# Mutational analysis of an antibody Fv against a single-stranded DNA-binding protein

The target is the single-stranded DNA-binding protein of Thioalkalivibrio.

Target sequence: MAAGGDAMIYASVHGRLGADPVAGETKTGKPMVRASVAIDVTPHNAEEPVWVSLLAFGAAAEALDRAAKGEMVTAQGRMTRGRYTGRDGSLRESWTLIPDAVLTARSARPSGKRRATA

Starting Fv, with the heavy chain (HC) and light chain (LC) each numbered sequentially: VH: EVQLVESGGGLVQPGGSLRLSCAASGYTFSSYTINWVRQAPGKGLEWVGRIKLRYGRTQYSGKFKGRFTISADTSKNTAYLQMNSLRAEDTAVYYCARSVFLGTGRLDVWGQGTLVTVSS VL: DIQMTQSPSSLSASVGDRVTITCRSSQSLEDEYFAIYLEWYQQKPGKAPKLLIYKVSNVESGVPSRFSGSGSGTDFTLTISSLQPEDFATYYCFQKQQGIGTFGQGTKVEIK

Structure prediction before any mutation:
């Protein structure tokens, strides 16, 4: 067997932010931006969206931090699933994506509108 | 030396408008966030909002949304607070303060404040 | 918005006393990934506030070591281990955990 990598989910997601991104430091002091993206996985059936948490660093964090609630974002990167038992005993899932790329309308423009909105 | 200086305060009638300025020097202005904080006479501190200067993105306390607008002109190293439909309860000293990291608090440099008085 | 409630509103103490000021948030400031963005500011009459403590317990550069912070969840404390004459001031806690900042109402420290 070759040494090295493990299998992983590498995904690209496209959806709207549920709230403004939040910037901060991780518990070890690394700059990070977090946001949640609603993904419509049943476009013909009106089911609840799947929520994916974006945990962005470096340039991806800067791109994500420019976006606002309700804006469409596209993010690609490593995706992982957490599972936990809710207080009611139900098994619940959480999805996290650590992007190596984030695109928004603001990040795609050659010259940004960098002024604050009035 | 890192410095913030507020200006533009004064006496204004209820219903009026006023624009405050926050002039920055001694650091790379566009790499930081400017926050506005006010303090009514004899009262506590109240966070108004902030602008992330690199991106131009604003956020406001829910109390002030719709009446106050934060903006900046990075070519002049200056942030602004536009206040409209002023009321007596808006009488306060208005401070600007710099955030050290991505706009997540840690207001490490403050101006000395500018007084706004709203009275008839 | 997350509300911050300080206690006491005021206190009198002598030089050398240990002073404790508490701050309670309306919801937990704990986060799976982020540090807790809870800060303490000192303000003297006629002056702008001064940052003392950030991220609950980190002492800002140039702040005397008699100042310390602690806490978790909803409950946070500023401690002055040996009160000095220059510590006459009003103290404010501040959080910005979800992007919108809020101050506590303040605690005035007076010398007996």

Every structure and binding outcome described here is a computational prediction, not a measurement.

## The target's acidic residues and the LC CDR1 surface

Design 1 combines HC K52->R and LC K55->D. In the starting Fv, which serves as the first reference, these lysines form salt bridges with target D65 and E25, respectively. Predicted affinity falls, and neither mutation is kept. HC R52 preserves the bridge to D65, but LC D55 places a negative charge beside E25, and the Fv shifts on the target. Turning attraction into repulsion is the likelier cause, although the mutations are not tested separately.

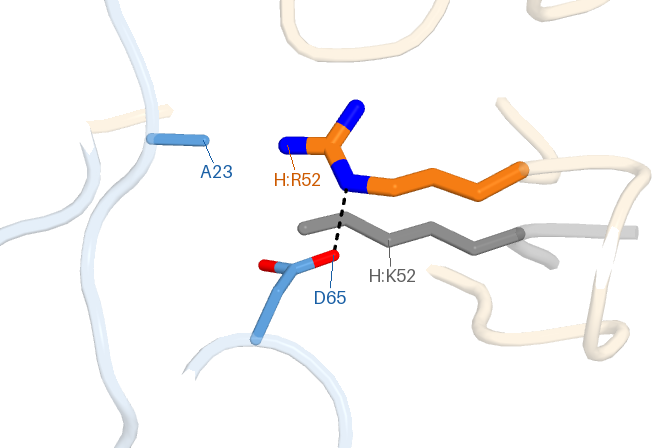
HC K52->R near target A23 and D65, with the old side chain in gray, the new one in orange and target residues in blue. Here and below, any dashes link polar atoms that lie close in one sampled model; the text goes by what most predictions agree on, which may be fewer bonds.

Design 2 introduces HC T58->V, LC Y33->I and LC F34->W. HC T58 has no stable contact, LC Y33 rests against target M32 and L55, and LC F34 covers target V22, A23, G24, M32 and R34. The design comes out behind in the prediction and is discarded. Both new LC residues retain these partners, and I33 also reaches target T26, while HC R57 loses touch with target A68. The bulky tryptophan may fit less comfortably, but the contacts do not clearly explain the loss.

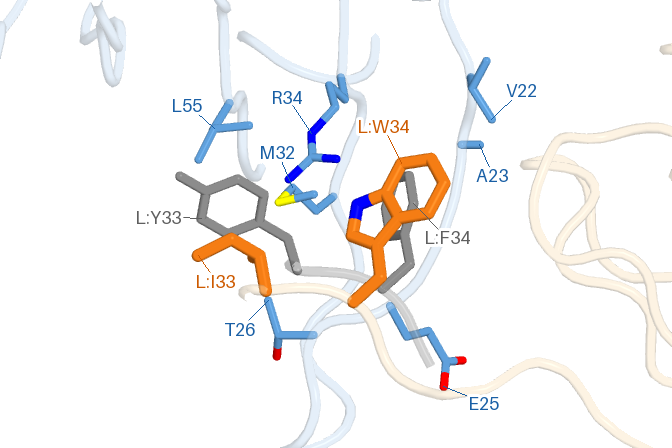
LC Y33->I and F34->W with target V22, A23, T26, M32, R34 and L55.

## HC CDR2 and the LC loops around target V22

Design 3 carries HC G56->L, at a glycine with no persistent target contact. The mutation is predicted to be neutral, so the reference stands. The leucine reaches target R114, near the C terminus, where a nonpolar contact with a flexible, charged side chain probably offers little.

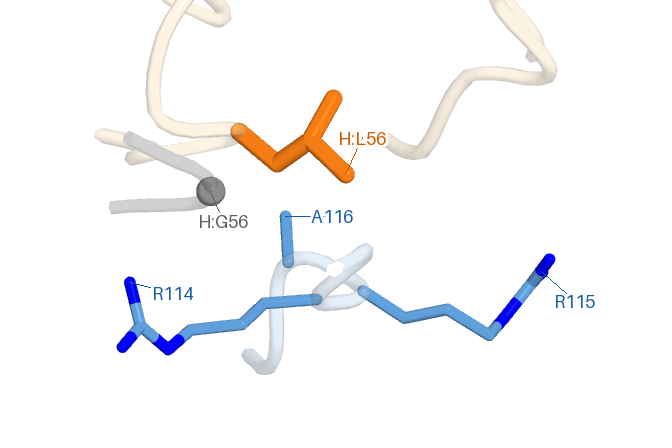
HC G56->L beside target R114, R115 and A116.

Design 4 makes the mutation LC G99->N, at a CDR3 glycine that likewise has no stable partner. Predicted affinity rises, and this design becomes the reference. The asparagine hydrogen-bonds to the backbone of target P21 and lies against V22, while HC Y55 gains a hydrogen bond to target D65. A short, neutral amide appears to suit this site because it can satisfy an accessible backbone group that glycine cannot reach.

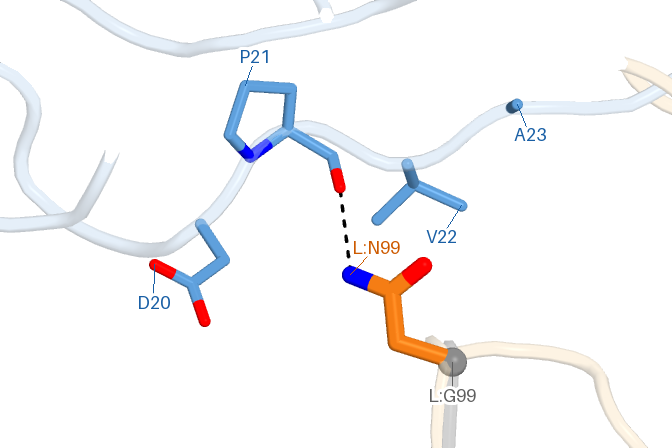
LC G99->N alongside target D20, P21, V22 and A23.

Design 5 tests HC T58->I, where the threonine does not engage the target. Predicted affinity is essentially unchanged, and the mutation is not retained. Isoleucine makes no lasting contact either, which suggests that the position contributes little directly.

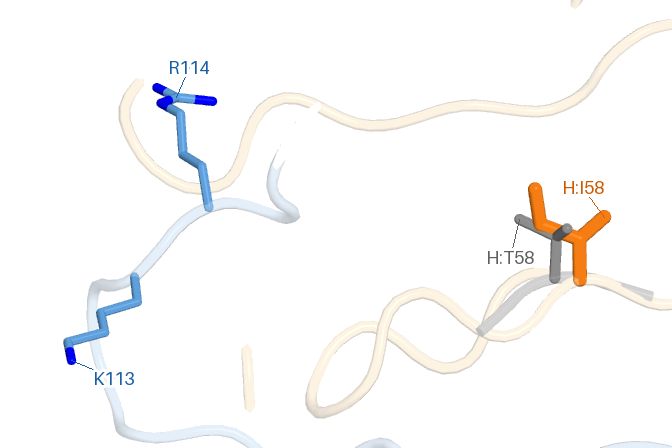
HC T58->I, shown with target K113 and R114.

In design 6, HC R54->H replaces an arginine that forms a salt bridge with E62 on the target helix. The design comes out level in the prediction, and arginine stays. Histidine only grazes target E62 and R66. The bridge therefore seems to be worth little, as is common when water competes for a surface charge pair.

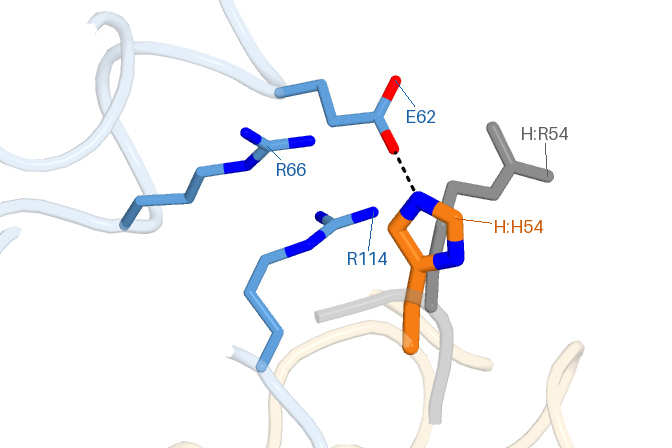
HC R54->H with target E62, R66 and R114.

Design 7 introduces LC F34->I, at the ring that spans target V22, A23, G24, M32 and R34. The change is predicted to be neutral and is not adopted. Isoleucine holds all of these partners except A23, although neighbouring LC Y33 loses its backbone hydrogen bond with target K27. A branched aliphatic group apparently covers this largely nonpolar patch about as well as a phenyl ring.

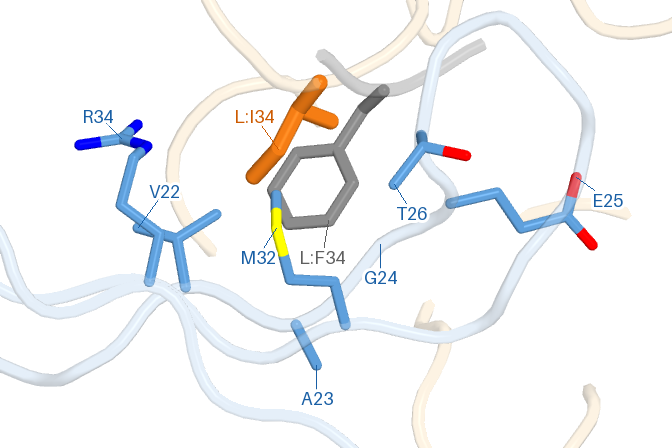
LC F34->I against target V22, A23, G24, M32 and R34.

## HC CDR3 and the target's strands

Design 8 pairs HC R57->K with HC F101->H. In the reference, HC R57 hydrogen-bonds to the backbone of target D65, R66 and A67 and touches A68, whereas HC F101 has no stable contact. The pair is expected to enhance affinity, and both mutations enter the reference. Lysine keeps the bonds to D65 and A67, histidine forms a hydrogen bond with target E62, and HC L102 now meets target P31. Exchanging an unengaged nonpolar ring for a polar partner of E62 is a plausible source of the gain, but the lysine may also contribute.

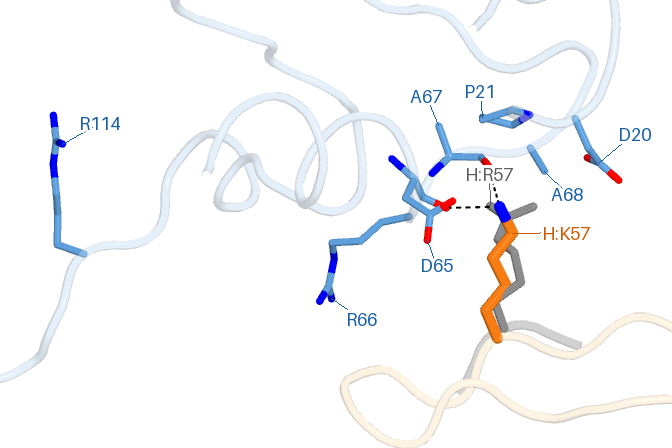
HC R57->K near target D20, D65, R66, A67 and A68.

Design 9 carries HC G103->I, at a CDR3 glycine without a consistent partner. Predicted affinity holds steady, and the reference is retained. Isoleucine leans against target E25, while HC L102 gives up its contact with target P31, so the two effects may cancel.

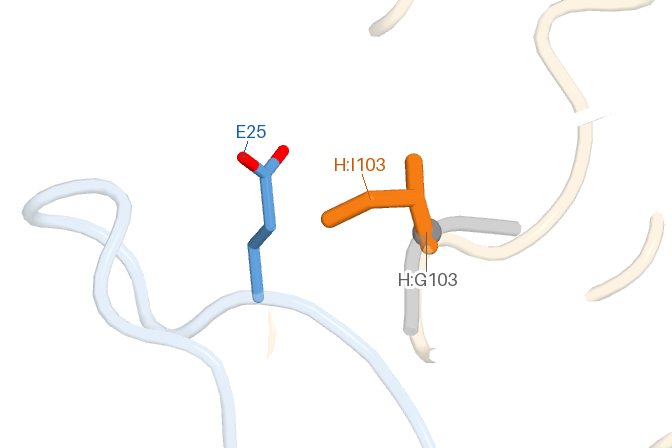
HC G103->I next to target E25.

Design 10 combines HC S30->T, HC L53->T and LC Y33->D. Neither HC residue has a stable contact, while LC Y33 lies against target M32 and L55 and shares a backbone hydrogen bond with K27. The design comes out ahead in the prediction, and all three mutations are carried forward. LC D33 loses the K27 bond but still touches M32 and L55, and it forms a salt bridge with target R34. The threonines stay clear of the target, and HC L102 loses its contact with target P31. Extra negative charge beside R34, which already pairs with LC D31, is the most evident explanation, though indirect effects of the HC mutations cannot be excluded.

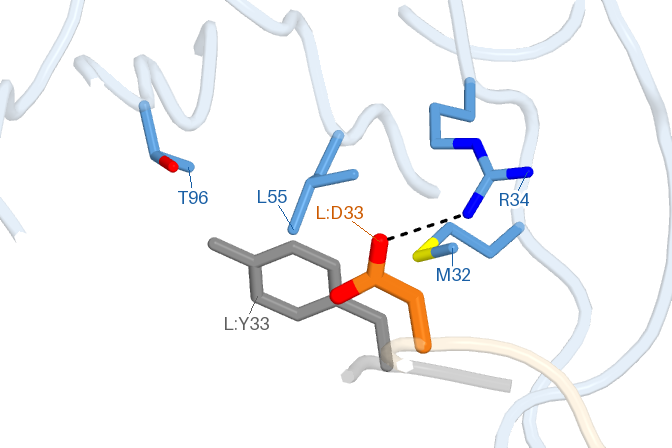
LC Y33->D with target M32, R34, L55 and T96.

Design 11 applies HC G103->I to the updated reference, in which the glycine still lacks a partner. The mutation is again predicted to be neutral and is left out. Isoleucine now touches target E25 and P31, but LC N99 no longer rests against target V22. In both backgrounds, added bulk here seems to trade one contact for another.

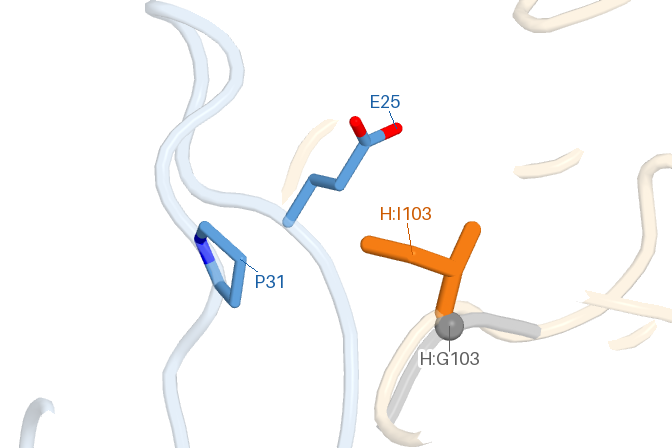
HC G103->I beside target E25 and P31.

## The target helix and the HC loops around it

Design 12 brings together HC S31->D, HC G56->L and LC Q98->N. The two HC residues make no lasting contact, and LC Q98 only brushes target V22 and R34. Predicted affinity stays about the same, and none of the mutations is kept. HC D31 remains unengaged, HC L56 meets target A116, and LC N98 has only a glancing contact with V22. As in design 3, reaching the target's C-terminal segment with leucine brings no evident benefit.

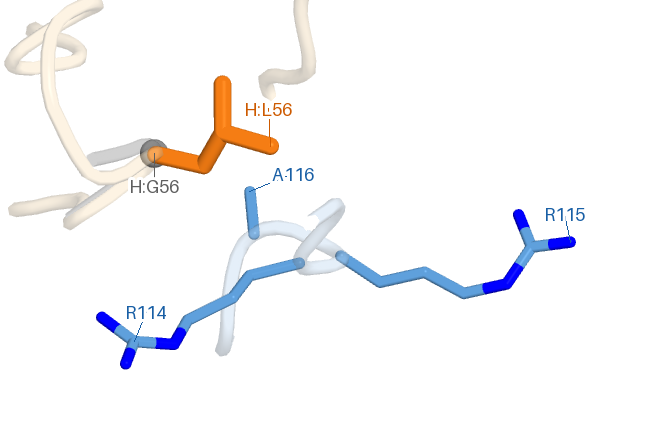
HC G56->L near target R114, R115 and A116.

Design 13 introduces HC K52->N and HC Y55->F. Both original residues lie against target D65, the lysine forming a salt bridge and the tyrosine a hydrogen bond, and the tyrosine also contacts target R66. The combination is predicted to be deleterious and is rejected. Asparagine offers D65 only an uncharged hydrogen bond, and phenylalanine, lacking the hydroxyl, retains only R66. HC L102 also loses target A23 and V33 and its backbone bond with G24. HC K57 picks up a salt bridge with D65, but this apparently fails to make up for the disrupted polar network and the loosened CDR3.

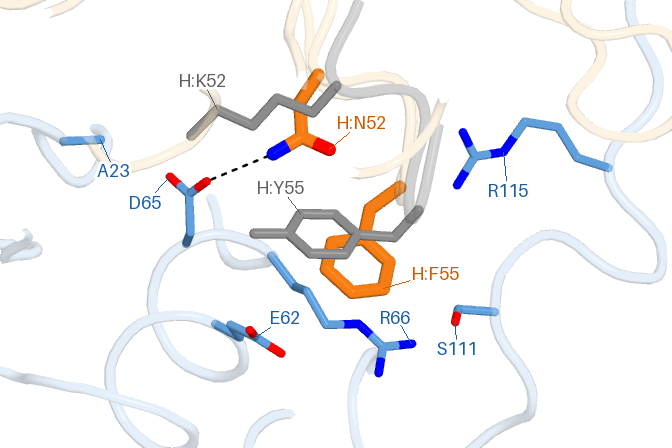
HC K52->N and Y55->F with target A23, E62, D65 and R66.

Design 14 combines HC Y55->D, HC L102->Y and LC N99->D. In the reference, HC Y55 engages target D65 and R66, HC L102 sits among target A23, V33 and D65, and LC N99 contacts the target's P21 backbone and V22. Predicted affinity decreases, leaving the reference in place. HC D55 bonds through its backbone to target R114 but brings a like charge close to D65, and LC D99 disengages, probably because a carboxylate cannot donate the amide's hydrogen bond. HC Y102 extends to target P31 and E62, while HC H101 loses its bond to E62. The aspartates are the likeliest liabilities, but the tyrosine's own effect is unresolved.

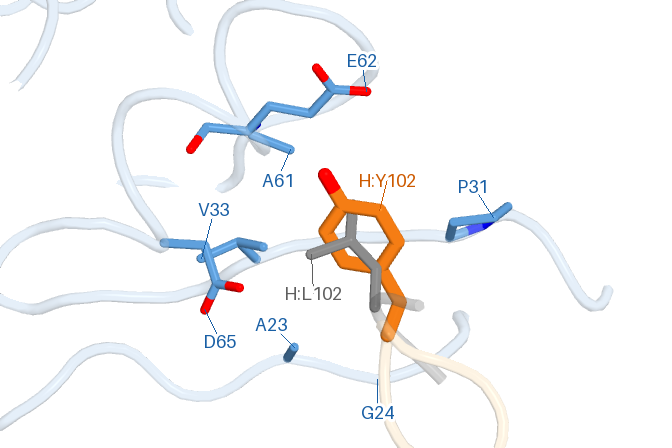
HC L102->Y among target A23, G24, P31, V33, E62 and D65.

## The complete interface

The best design overall is design 10, which carries HC S30->T, L53->T, R57->K and F101->H together with LC Y33->D and G99->N. It comes out far ahead of the starting Fv in the prediction, and its interface is modelled with confidence.

Final sequence: VH: EVQLVESGGGLVQPGGSLRLSCAASGYTFTSYTINWVRQAPGKGLEWVGRIKTRYGKTQYSGKFKGRFTISADTSKNTAYLQMNSLRAEDTAVYYCARSVHLGTGRLDVWGQGTLVTVSS VL: DIQMTQSPSSLSASVGDRVTITCRSSQSLEDEDFAIYLEWYQQKPGKAPKLLIYKVSNVESGVPSRFSGSGSGTDFTLTISSLQPEDFATYYCFQKQQNIGTFGQGTKVEIK

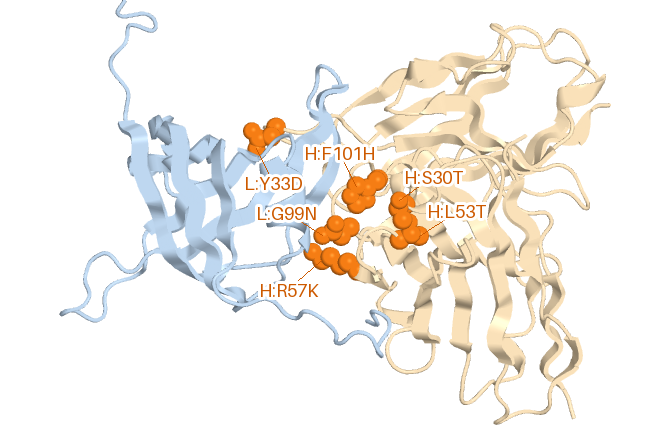
The whole final complex, with the target in pale blue, the Fv in pale orange and side chains that differ from the start as orange spheres.

At the target helix, the predictions favor positive charge and hydrogen-bond donors. HC K52 and Y55 engage target D65, HC K57 bonds to the nearby backbone, and HC H101 and R54 meet target E62, although histidine serves about as well at HC 54.

Along the target's strands, they favor nonpolar cover bordered by matched polar groups. HC L102 lies over target A23 and V33, and either phenylalanine or isoleucine at LC 34 covers target V22 and M32. Around them, LC D31 and D33 pair with target R34, LC K55 pairs with target E25, and backbone hydrogen bonds tie LC CDR1 to target E25 and K27. A neutral amide at LC 99, facing target P21, is the only predicted gain traced to a single mutation.

The predictions argue against acidic residues at LC 55, HC 55 and LC 99, against removing the charge and hydroxyl that face target D65, and more tentatively against tryptophan at LC 34, although each of these cautions comes from combined mutations. Added hydrophobic bulk at HC 56, 58 or 103 is tolerated but brings no predicted gain in affinity.